Designing a minibinder against a probable type II DNA modification enzyme from Vagococcus

Target sequence, possibly a single domain of the enzyme: MMTKILENEWAYQKYFVMAHSQKEYLYIRQLFSTTNENLEEEFKEAILHAEQTPPTKGSLTNAYQHVWGYFKKCATSEEKEKFQALLNSLPLDEEDIRSFCQNLSIKYDKKYLLQSRILFPK

Starting binder sequence: NEEEELEELAEELQKLPDEELVEAIREIMRKYGVSGEKLIEAYEDVVRERGLEGESRSLRLMRLIAEIEQ

Predicted complex (target, then binder):
Amino acid sequence: MMTKILENEWAYQKYFVMAHSQKEYLYIRQLFSTTNENLEEEFKEAILHAEQTPPTKGSLTNAYQHVWGYFKKCATSEEKEKFQALLNSLPLDEEDIRSFCQNLSIKYDKKYLLQSRILFPK
Amino acid sequence: NEEEELEELAEELQKLPDEELVEAIREIMRKYGVSGEKLIEAYEDVVRERGLEGESRSLRLMRLIAEIEQ
């Protein structure tokens, strides 16, 4: 019950955390892969810490490459080229790659991404 | 090649019912010598490419792999 609620929240937060800190991303994955009586508290604290961590070219590139995995088999050659160009421009103009991936998520009806903080913050 | 084999193994895992996962993971890791880290990444690639819902199956897989590697 509580674990399911936290798992759904992790699905929402995952790529956002990855975009800010690979360290926090791996830490949170570890929290869920072990038995932890304080899972909820440690998870929420890790999210807050990620929010306070400025993203880098590396962490943004990693996160958006994972997001691209959802379009890899359906995207056109033109979309692939545009994605690569936007990726190479990081960390500059992150809003551009975010907008592009938002549009692709809607175009291809990617439900997981439509519920993901990195592209569609609540 | 190794990447293609991992993708095929990950596809098999994705199709299995939850109660069969422990033995399947154990056999894959023993027979093919693949690390748990590589197996979970391959599994997550399949999940992303197929647009599968939910996070709980991936987290369960990570938990099972951690137990097996202990």
């Amino acid at each position: 019950m509580m674990t399911k609620i936290l798992e759904n929240e992790w699905a929402y937060q995952k790529y956002f955390v990855m975009a800010h800190s690979q360290k926090e991303y791996l830490y949170i994955r570890q929290l869920f892969s072990t038995t932890n009586e304080n899972l909820e508290e440690e998870f929420k604290e890790a999210i807050l810490h990620a929010e306070q961590t400025p993203p880098t070219k590396g962490s943004l590139t990693n996160a958006y490459q994972h997001v691209w995995g959802y379009f890899k088999k359906c995207a056109t050659s033109e979309e692939k080229e545009k994605f690569q160009a936007l990726l190479n421009s990081l960390p500059l103009d992150e809003e551009d790659i975010r907008s592009f991936c938002q549009n692709l998520s809607i175009k291809y009806d990617k439900k997981y991404l439509l519920q993901s903080r990195i592209l569609f913050p609540k | 090649n190794e990447e293609e084999e991992l993708e095929e193994l990950a596809e098999e895992l994705q199709k299995l019912p939850d109660e069969e996962l422990v033995e399947a993971i154990r056999e894959i890791m023993r027979k093919y010598g693949v690390s748990g880290e590589k197996l979970i990444e391959a599994y997550e690639d399949v999940v992303r490419e197929r647009g599968l819902e939910g996070e709980s199956r991936s987290l369960r897989l990570m938990r099972l792999i951690a137990e097996i590697e202990q």

All structures described here, and all gains, losses and neutral effects, are computed rather than measured.

The first variant combines L52P, M62D and A66K in the binder's fourth helix, and it scores above the starting sequence, which has no reliably predicted binding mode. P52 now rests against target Q115, and D62 forms a salt bridge with target R29. K66 puts a positive charge near that same arginine, normally an unfavorable arrangement. The bridge may help fix the pose, but the three effects cannot be separated. This becomes the parent sequence.

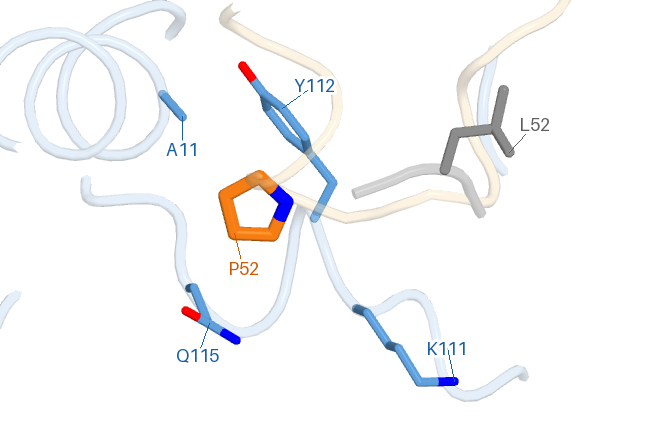
L52P near target A11, K111, Y112 and Q115, with the old binder overlaid on the new pose, the old side chain gray, the new orange and target residues blue. Throughout, dashed lines are the polar contacts of just the one model drawn; the description keeps to bonds found in a majority of the models.

E8K, in the first helix, is predicted to strengthen binding and is kept. Neither side chain makes a lasting contact with the target, so the interface offers no direct explanation.

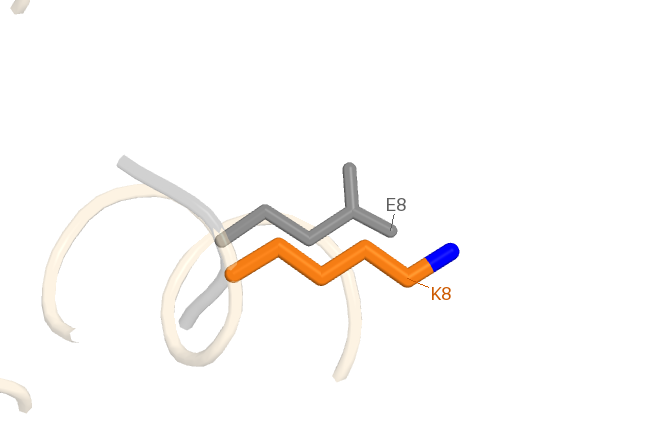
E8K, with no target residue close enough to draw.

R50Y scores below the parent sequence and is dropped. This loop position has no consistent hold on the target as arginine or tyrosine, leaving the loss unexplained.

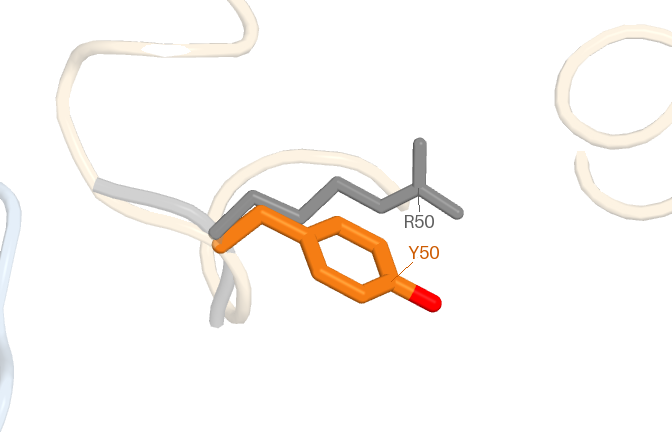
R50Y, with no target residue in drawing range.

Together, E49D and R63A give a predicted gain, and both are carried forward. Loop residue 49 keeps its salt bridge to target K110 with a shorter acid, while residue 63 in the fourth helix still lies against target S33. Shorter side chains may make the same contacts at less cost in flexibility, though either mutation could be responsible.

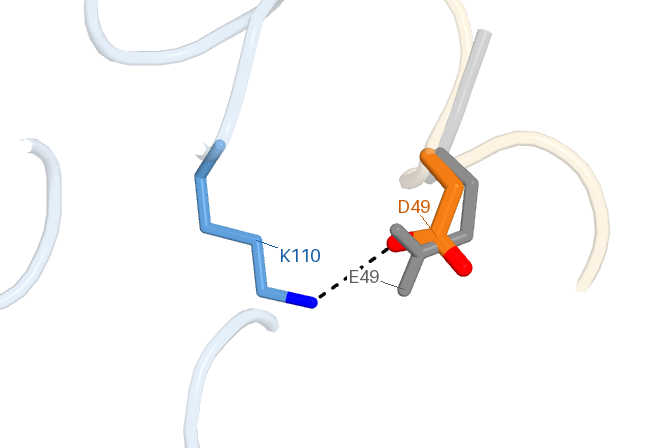
E49D beside target K110.

The combination of E53S, A63E and K66E is predicted to destabilize the complex greatly, leaving no dependable pose. In the parent sequence, E53 grazes target N8, A63 sits against target S33, and K66 hydrogen-bonds to that serine. An acid at 66 might seem a better neighbor for target R29, but acids at 62, 63 and 66 could repel one another.

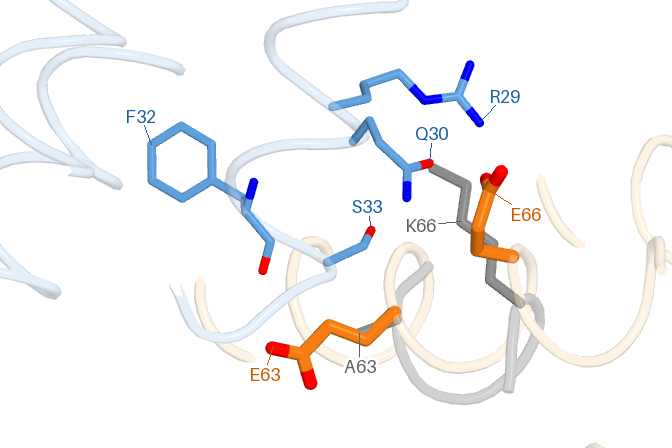
K66E and A63E, overlaid on the parent pose, near target R29, Q30, F32 and S33.

With D18S and D45E, the design is inferior by the score. Position 18 in the second helix has no regular target partner either way. In the third helix, the longer E45 reaches target K72 for a new salt bridge, and binder S56 gains a hydrogen bond to target K4, but P52 loses its contact with target Q115. Added polar contacts do not guarantee a better design.

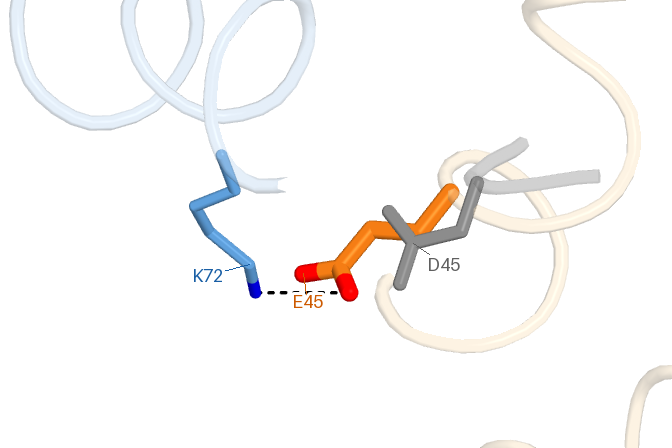
D45E beside target K72.

E7Q, P52K and E55R bring a large predicted loss, and the binder's placement becomes uncertain. They remove the salt bridge from binder E7 to target K73, the proline against target Q115, and the well-connected E55. That fourth-helix glutamate nestles against target E7, W10, A11 and Y112, pairs with K14 and hydrogen-bonds to Y112. An arginine there would plausibly repel K14, although this variant does not isolate it.

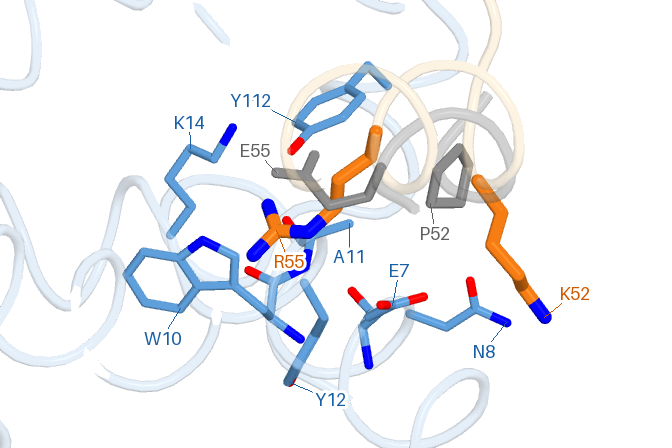
E55R and P52K, overlaid on the parent pose, near target E7, W10, A11, K14 and Y112.

A variant carrying E44A and D49E scores far below the parent sequence and has no well-defined binding mode. Glutamate at 49 paired with target K110 in earlier designs, so suspicion falls mainly on E44A, which removes the third helix's salt bridge to target K14.

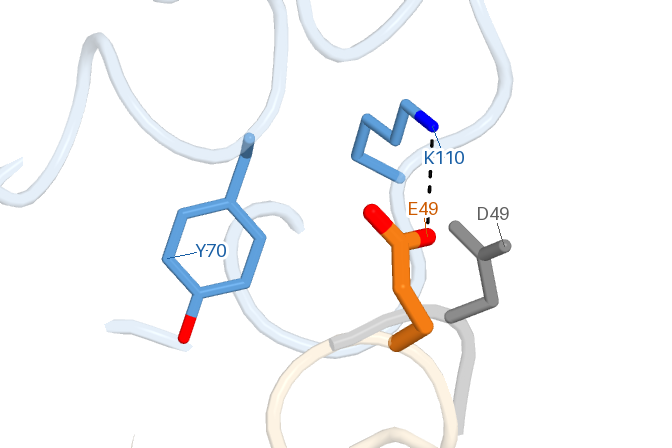
D49E near target Y70 and K110.

Pairing E53V with L59A is predicted to weaken binding sharply, and the pose becomes unreliable. Binder E53 only brushes target N8, whereas L59 in the fourth helix fits against target E7, W10 and F32. Alanine is probably too small to cover those aromatic rings, though the valine may also contribute.

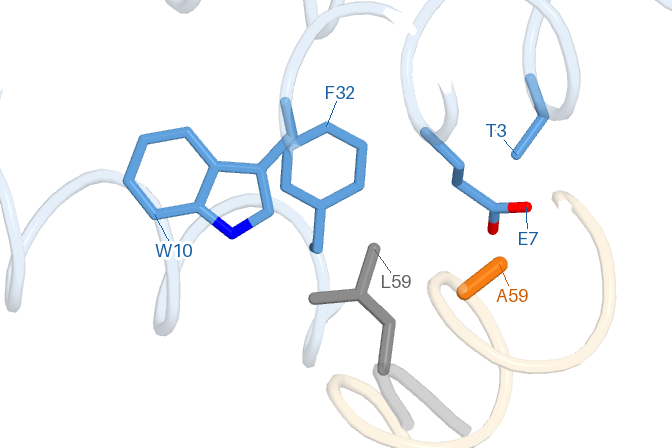
L59A, overlaid on the parent pose, near target T3, E7, W10 and F32.

E7S, E55A and L59Y together are far inferior by the score, with no trustworthy placement. The binder gives up the acids that pair with target K73 and K14, and the leucine against target W10 and F32 becomes a bulkier, more polar ring. Poor fit and lost charge pairing are both plausible causes.

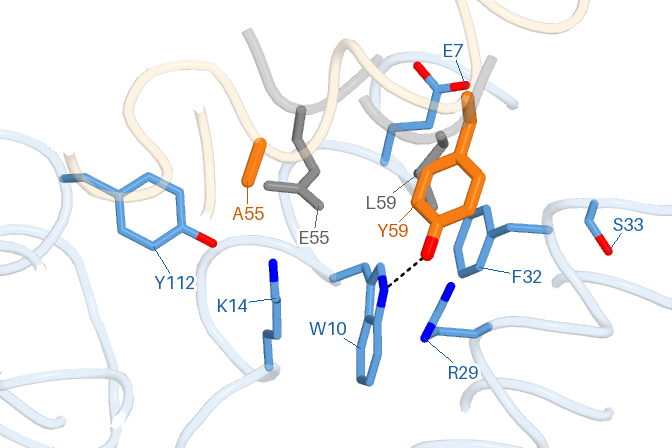
L59Y and E55A near target E7, W10, K14, F32 and Y112.

For I40S with G51P, the predicted loss is large. Residue 40 in the third helix skims target R29 before and after, while loop residue 51 loses its light touch on target K111 and Y112. Target R29 trades its salt bridge with binder E37 for one with E41, which also hydrogen-bonds to target H66, and binder K66 no longer sits near R29. A rigid proline in the loop, or a polar serine replacing a hydrophobic residue, may shift the helices.

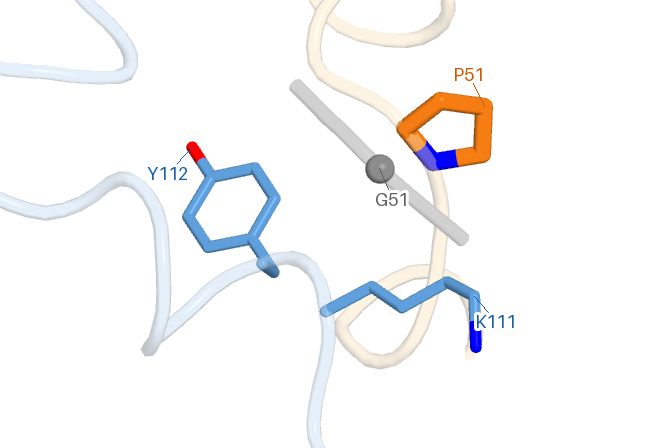
G51P near target K111 and Y112.

E53T plus K66H is predicted to destabilize the complex severely, and no pose is assigned with confidence. The mutations replace the glutamate near target N8 and the lysine that hydrogen-bonds to target S33. Again, removing the positive charge beside target R29 brings no visible benefit. Every replacement of E53 so far has also accompanied a large loss, so the blame remains unresolved.

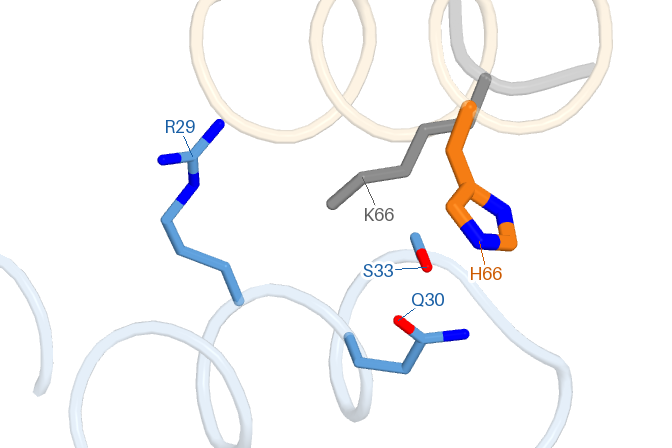
K66H near target R29, Q30 and S33.

The variant with E12K and I68V is superior by the score and becomes the parent sequence. Neither position, in the first and fourth helices respectively, engages the target consistently before or after. Binder E53, however, gains a salt bridge to target K111, suggesting an indirect adjustment of the interface.

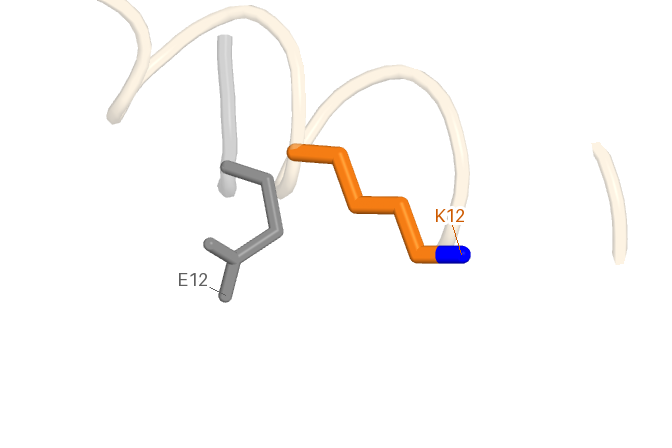
E12K, with no target residue near enough to show.

R57I alone is predicted to weaken binding greatly, and the pose is no longer dependable. R57 has no persistent target contact, so lost interface contacts cannot account for this. The arginine may instead support the binder's fourth helix.

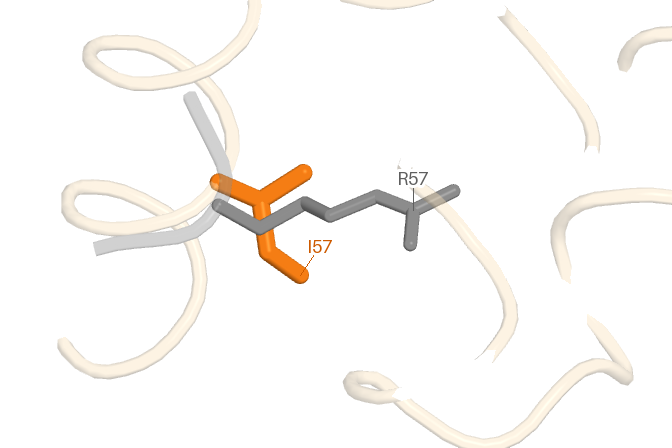
R57I, with no target residue within drawing distance.

L16A, V22K and R50Y leave the score essentially unchanged, and the parent sequence stays. Loop residue 16 and second-helix residue 22 remain without steady target partners, and residue 50 loses a faint contact with target K111 and Y112. Binder P52 gains contact with target Y112, and S56 switches its hydrogen bond from target E7 to K4. The salt bridges from binder E7 to target K73 and binder E53 to target K111 disappear. These changes may offset one another.

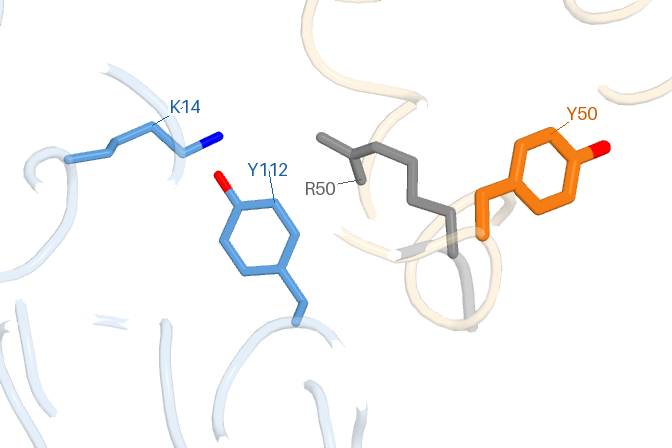
R50Y near target K14 and Y112.

E2I and L9I, both in the first helix, score below the parent sequence. Neither position holds onto the target before or after, but the bridge from binder E53 to target K111 is lost. Isoleucine favors helices less than either original residue, which might explain an indirect effect.

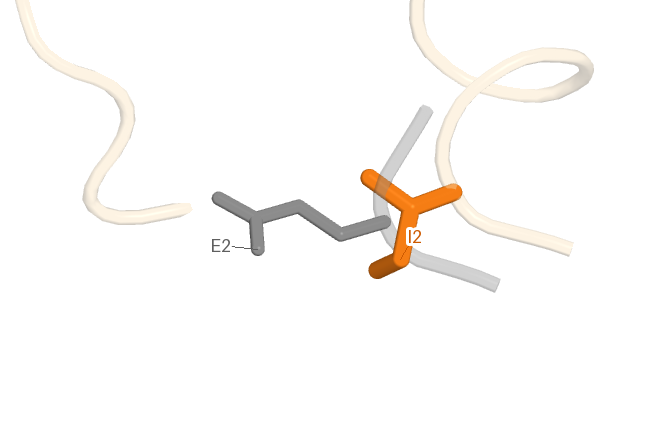
E2I, with no target residue close enough to appear.

The best design carries E8K, E12K, E49D, L52P, M62D, R63A, A66K and I68V. It scores far above the start and has a confidently predicted interface.

Final binder sequence: NEEEELEKLAEKLQKLPDEELVEAIREIMRKYGVSGEKLIEAYEDVVRDRGPEGESRSLRLDALIKEVEQ

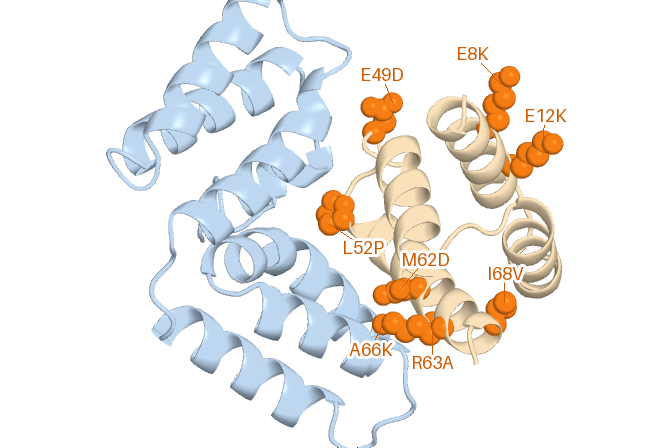
The final complex, with the target pale blue, the binder pale orange and side chains that differ from the start as orange spheres.

The predictions favor a binder that meets this target's basic residues with acids: binder E44 and E55 for target K14, E37 and D62 for R29, D49 for K110, E53 for K111, and E7 for K73. Alongside these, they favor leucine at binder position 59 against target W10 and F32, proline at 52 against Q115, and alanine at 63 with a hydrogen-bonding lysine at 66 by S33. Binder S56 hydrogen-bonds to target E7, while binder R48 lies against target G69 and Y70 and hydrogen-bonds to the G69 backbone.

The predictions disfavor removing the acids at binder positions 44, 53 and 55, shrinking or enlarging L59, adding acids at 63 and 66, and combining serine at 40 with proline at 51, though all this evidence comes from combined mutations. They also favor keeping binder R57 and a lysine at binder position 8, which matter even without steady target contacts.